Student: The target is a DUF7053 domain-containing protein from the fungal family Strophariaceae, possibly just one domain of it: MWMTSHENELPRSIRHHYLFGTMWPFFPTRSVFLSKTIPVSRSHLLSILHDPEQVLRVSPLFISLIPDPPKDPSSDSPTTGKAQWYTITERLPMLGGLYESSTTFRCRYERTEDGYDAEVLAGAGTHLMNEARVRDADGEGEGVVFEEKLVVTGLFFLMPYIVSTMTTAHIAALDIIAEKALQKN

The starting design is a 63-residue minibinder: MKRYRFSDNLTVEVEVDVENGVLIMRFLLRGATEEQARELARAVQEFADLFGGLVRPSVRIED

Predicted structure:
Amino acid sequence: MWMTSHENELPRSIRHHYLFGTMWPFFPTRSVFLSKTIPVSRSHLLSILHDPEQVLRVSPLFISLIPDPPKDPSSDSPTTGKAQWYTITERLPMLGGLYESSTTFRCRYERTEDGYDAEVLAGAGTHLMNEARVRDADGEGEGVVFEEKLVVTGLFFLMPYIVSTMTTAHIAALDIIAEKALQKN
Amino acid sequence: MKRYRFSDNLTVEVEVDVENGVLIMRFLLRGATEEQARELARAVQEFADLFGGLVRPSVRIED
């Protein structure tokens, strides 16, 4: 039987680096930071961000979203117990769109006071952490800044493709979220 | 066949098998543990599965 053990949790792979010395990283990590100023109230934007059905559907590659709660709740998030899990299917364009496949992966969504955390467990060793946060804009009456910190780990030879595809999709999703916020005022 | 040395620890050999119409990728690891090799093998196989069997990966630890 496959264990739903802590083996699937983040700390293990990084903390073994010292045992390998000047380790070749088969799975490098990259970070991307995105932000957009949106002239809406904090509570209005958060009402959108705190709805996983809205925020997880906005990718231009999106195909389907299916709630996928774990069968054993203790394997959820041990720190909060508030995570919501989904199975997501997305298009996977390759070779500049000349070849297209699809991918199905699990996504963890967890609300925070000022946004959400999301975690994507994709195949081929791909792992994404997304910290989405809202802060007040510096100028009075300028609304809020929506910030995303994306940390992706994946196979070394796929990383340029992964980072490019992820960044483009999240920029598009951020614009769609901003548009939704402005229309719903 | 083409051979790419990515570091002291990783060489990748790429070969086209014209008769069977497949791409063969051999990942040759130095200084890796068995666990590291299995993790890489799982990941590269999942990548290869996106291509319907046209990519055949393997992973081996070199002495």

Where does it sit?

Tutor: On a largely hydrophobic site that includes the target's loop residues F26, F27, A124 and L155, helical F156, F157 and L158, and strand residues M94 and Y99. Every structure and outcome here is a computer prediction, with nothing measured.

Student: Is A32I a favourable substitution for binding?

Tutor: No, it is predicted to be strongly unfavourable. The binder's A32 lies in a loop without steady target contact, yet with isoleucine no reliable pose emerges. The loop may not tolerate extra bulk.

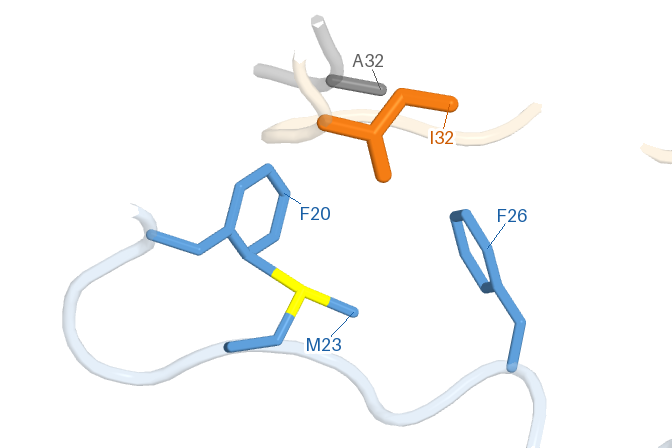
A32I on the earlier pose near F20, M23 and F26, with the old side chain gray, the new one orange and target residues blue. The close-ups each come from a single predicted structure, whose polar contacts are dashed; the discussion ignores those that don't recur across predictions.

Student: With F47I, would the complex be more or less stable?

Tutor: Much less stable, as modelled. F47, in the binder's first helix, rests against the target's F157 and L158. The variant has no trustworthy placement, perhaps because isoleucine lacks the ring's reach and broad face.

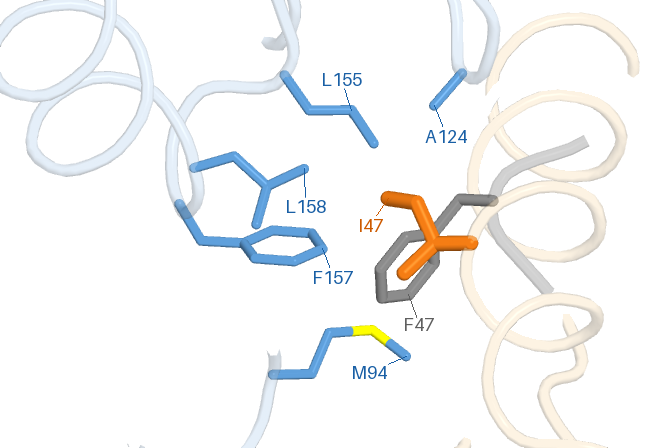
F47I with the target's M94, F157 and L158.

Student: Does R30E reduce binding?

Tutor: Yes, predicted binding drops and the pose becomes uncertain. This reverses a charge on the binder's third strand, but R30 has no lasting target contact, so the contacts offer no explanation.

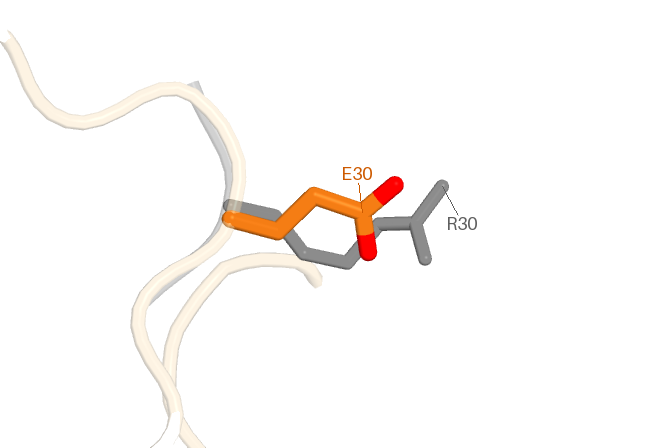
R30E on the earlier pose, with no target residue close enough to draw.

Student: With A32M, is binding tightened or loosened?

Tutor: Greatly loosened, going by the prediction, with no dependable pose. Flexible methionine fares like branched isoleucine, suggesting that size is the trouble in this loop.

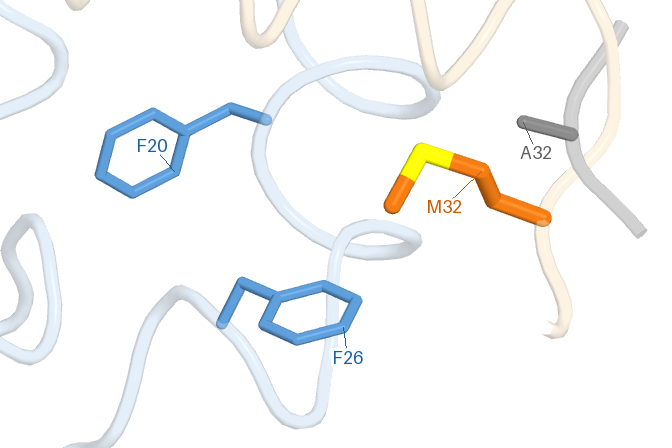
A32M with the target's F20 and F26.

Student: Would L40R compromise the binder's hold?

Tutor: Yes, severely, the model suggests. L40 in the first helix lies against the target's F26. Arginine probably brings an unwelcome charge into that oily contact, and no convincing arrangement remains.

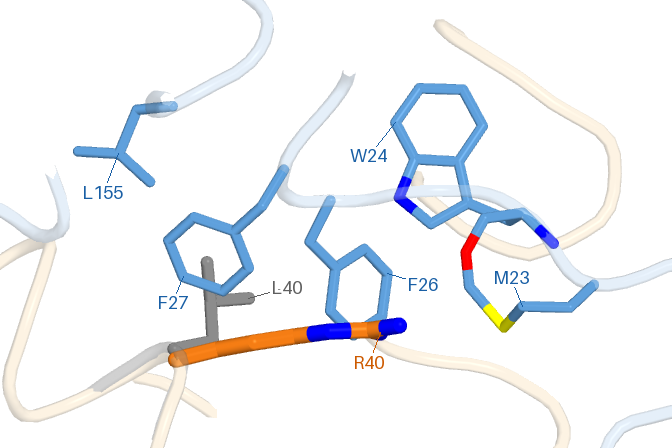
L40R on the earlier pose near the target's W24, F26 and F27.

Student: If the binder carried L29F, would binding get stronger?

Tutor: No, it is expected to weaken sharply. L29 on the third strand also meets the target's F26. Phenylalanine is hydrophobic too, but may be too bulky here, and the binder's placement becomes unclear.

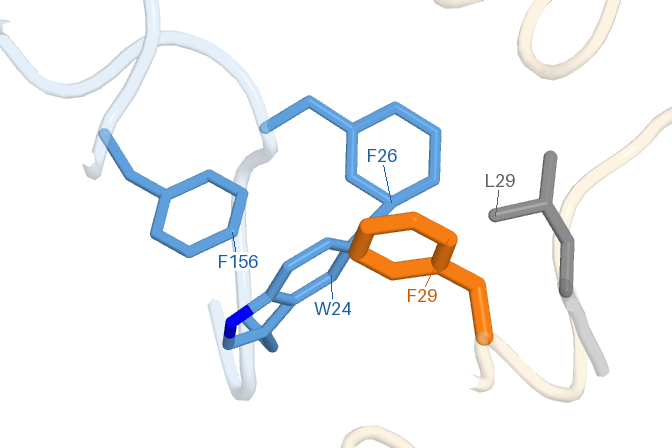
L29F with the target's W24, F26 and F156.

Student: Is G31A a favourable change?

Tutor: No, it is computed to be very unfavourable, leaving no reliable pose. The binder's G31 makes no steady target contact, but its loop may need a backbone bend that glycine adopts most easily.

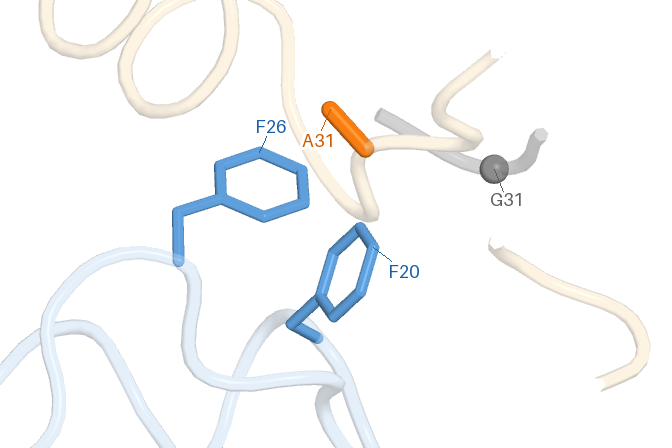
G31A on the earlier pose near the target's F20 and F26.

Student: Would S7E+F27L+L29F make the complex more or less stable?

Tutor: Far less stable in the prediction, with no clear placement. S7 on the first strand has no regular partner, while the binder's F27 on the third meets the target's F156 and F157. L29F alone already loses the pose, so the other substitutions cannot be judged.

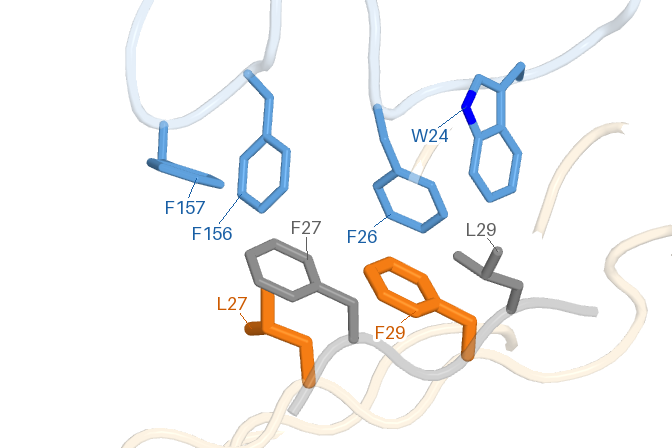
F27L and L29F with the target's W24, F26, F156 and F157.

Student: Does G31I reduce binding?

Tutor: Yes, predicted binding falls steeply, again without a credible pose. Alanine and isoleucine both fare badly, which supports the idea that this loop depends on glycine.

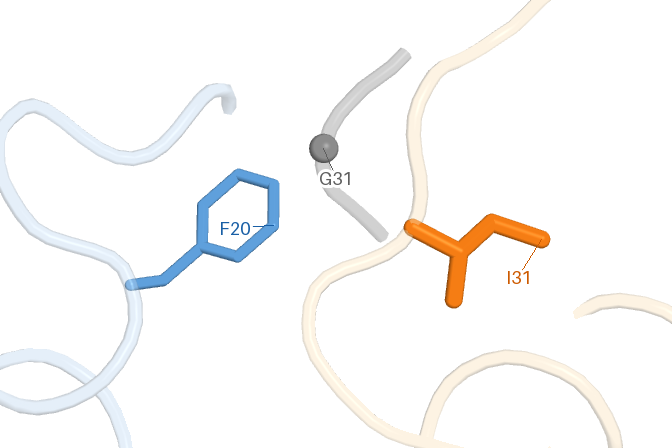
G31I on the earlier pose near the target's F20.

Student: Does V18I tighten or loosen binding?

Tutor: It tightens it, by the look of the model, and this design becomes the parent sequence. Neither side chain at this second-strand position steadily touches the target, but the pose shifts. The binder's Y4 gains the target's F156 and F157, and its F6 gains P25. Meanwhile binder L10, E39 and A43 lose target F156, F27 and A124, respectively. The effect seems indirect, possibly through packing within the binder.

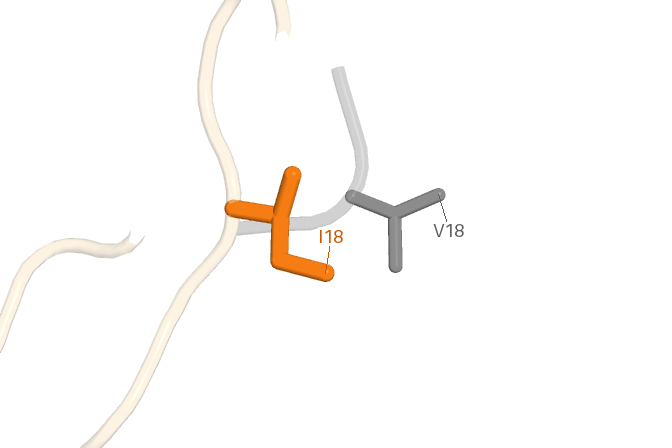
V18I with the old binder laid onto the new pose and no target residue close enough to draw.

Student: Would L10S+E39H+E46L compromise the hold?

Tutor: Yes, a large loss is predicted, and the pose is unresolved. In the parent sequence, L10 on the second strand covers the target's P25 and F26. On the first helix, E39 meets target W24, and E46 hydrogen-bonds to the backbone of target A124. Serine offers little hydrophobic surface and leucine's side chain cannot make that bond, but the blame cannot be apportioned.

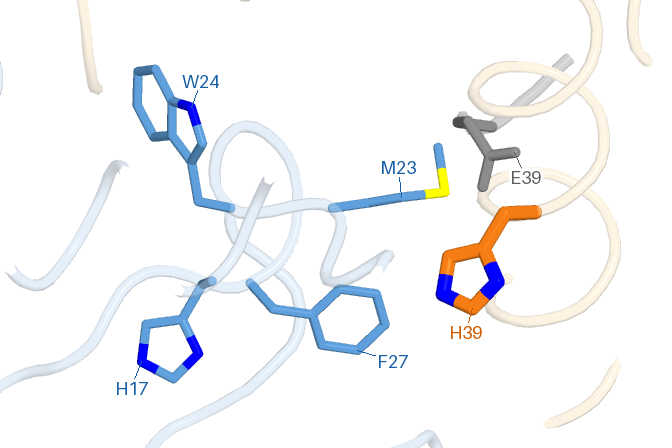
E39H with the target's M23, W24 and F27.

Student: With E35L+E39Y+F51M, would binding get stronger?

Tutor: Yes, it is predicted to strengthen, making this the new parent sequence. All three lie in the first helix. L35 gives up the glutamate's contact with the target's W24, while Y39 keeps its own. F51 touches only the target's M94, whereas M51 also reaches L95 and Y99, with a backbone hydrogen bond to Y99. A flexible chain may fit that patch better, though no substitution is isolated.

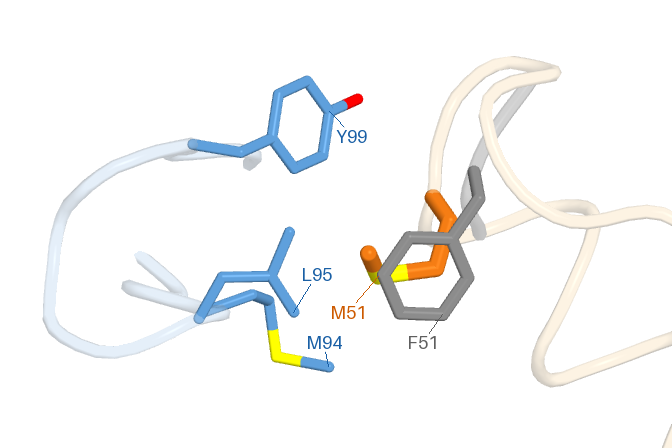
F51M with the target's M94, L95 and Y99.

Student: Is L10I+Q36L+F47L favourable?

Tutor: No, it is modelled as unfavourable. I10 loses the target's P25 and F26, and L47 keeps F157 and L158 but loses M94. L36 in the first helix retains glutamine's contact with target F26, and the binder's L50 gains G123. The lost packing may outweigh that gain, consistent with F47I, but the causes are entangled.

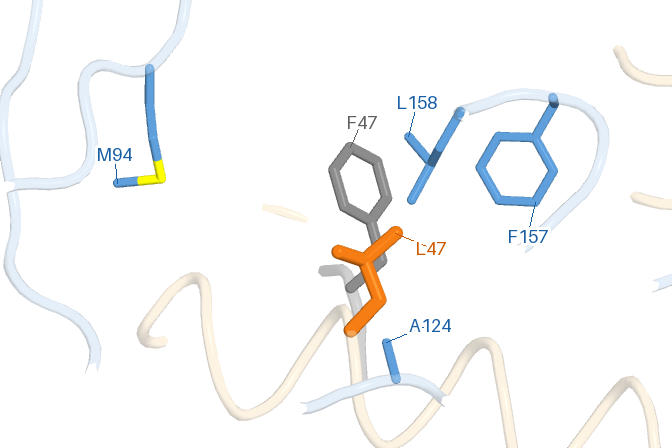
F47L with the target's M94, F157 and L158.

Student: Would F6R+V14I+L50R leave the complex more or less stable?

Tutor: Much less stable, computationally, with no firm pose. In the parent sequence, F6 on the first strand meets the target's P25, F26 and F156, and V14 on the second meets F156. Helical L50 touches target L92 and makes a backbone hydrogen bond to S101. Charges at these hydrophobic contacts are plausible culprits, though neither arginine is tested alone.

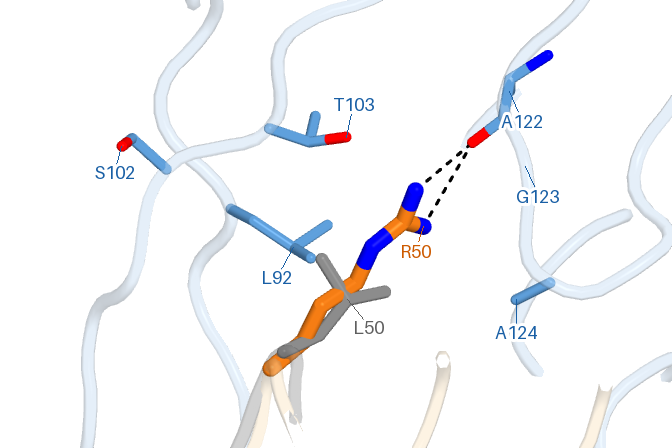
L50R with the target's L92, T103 and G123.

Student: Does Q36N reduce binding?

Tutor: Yes, predicted binding declines greatly. The shorter amide leaves the target's F26, touching M23 and hydrogen-bonding to T22 instead. The pose shifts: binder Y4 loses target F156 and F157, and F6 loses P25, undoing the gains from V18I. Restored contacts, from binder L10 to F156, A43 to A124 and L50's backbone to Y99, apparently cannot compensate.

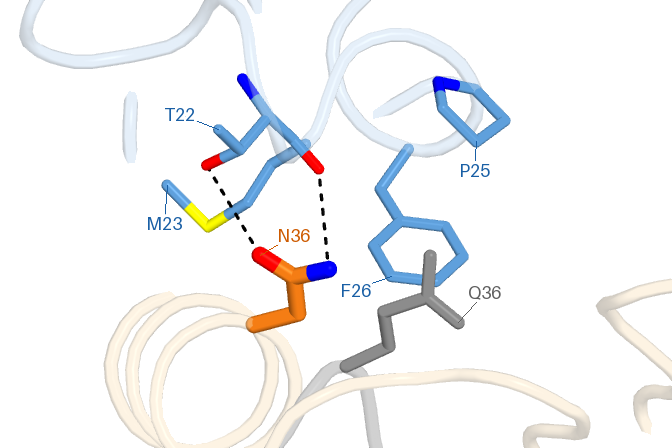
Q36N with the target's T22, M23 and F26.

Student: With A43Y, is binding tightened or loosened?

Tutor: Tightened, according to the prediction, so it is carried forward. A43 in the first helix touches the target's F27 and L155. Tyrosine keeps both and adds A124 and G125, suggesting that its ring fills space that alanine leaves empty.

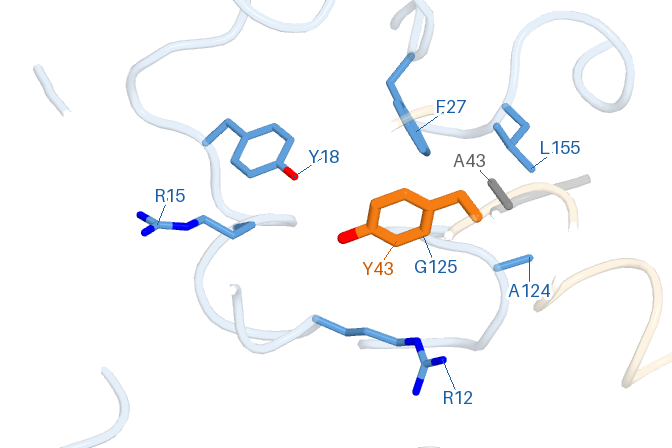
A43Y with the target's F27, A124, G125 and L155.

Student: Which design is best overall?

Tutor: The one carrying V18I+E35L+E39Y+A43Y+F51M, with a confidently modelled interface and much better predicted binding than the start: MKRYRFSDNLTVEVEVDIENGVLIMRFLLRGATELQARYLARYVQEFADLMGGLVRPSVRIED

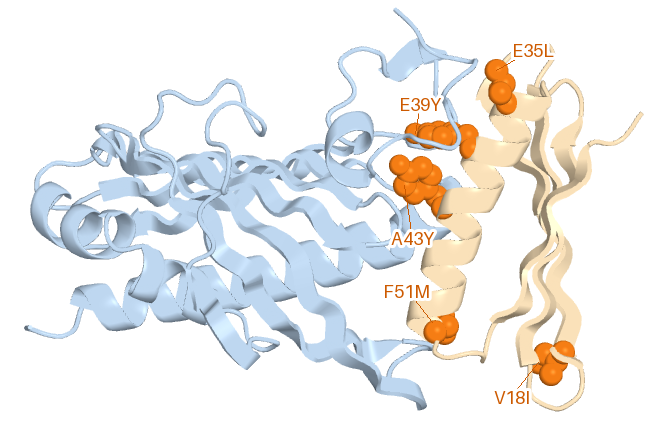
The final complex, with the target pale blue, the binder pale orange and the changed side chains as orange spheres.

Student: What does this target want from a binder?

Tutor: The predictions favour broad hydrophobic coverage. The binder's Y4, F6, L10, V12, V14, M25, F27, L40 and V44 together cover the target's P25, F26, F156 and F157. On the binder's helix, they favour tyrosine at 43, phenylalanine at 47 and glutamine over asparagine at 36, with E46 bonding to the backbone of target A124. Y39 against target F27 and M51 against M94 are supported only as a group with L35, while I18 seems to help indirectly.

They disfavour arginine at binder position 40, and possibly at 6 and 50, along with a smaller aliphatic side chain at 47 or a ring at 29. They also favour leaving the binder's R30, G31 and A32 alone, even though none steadily touches the target.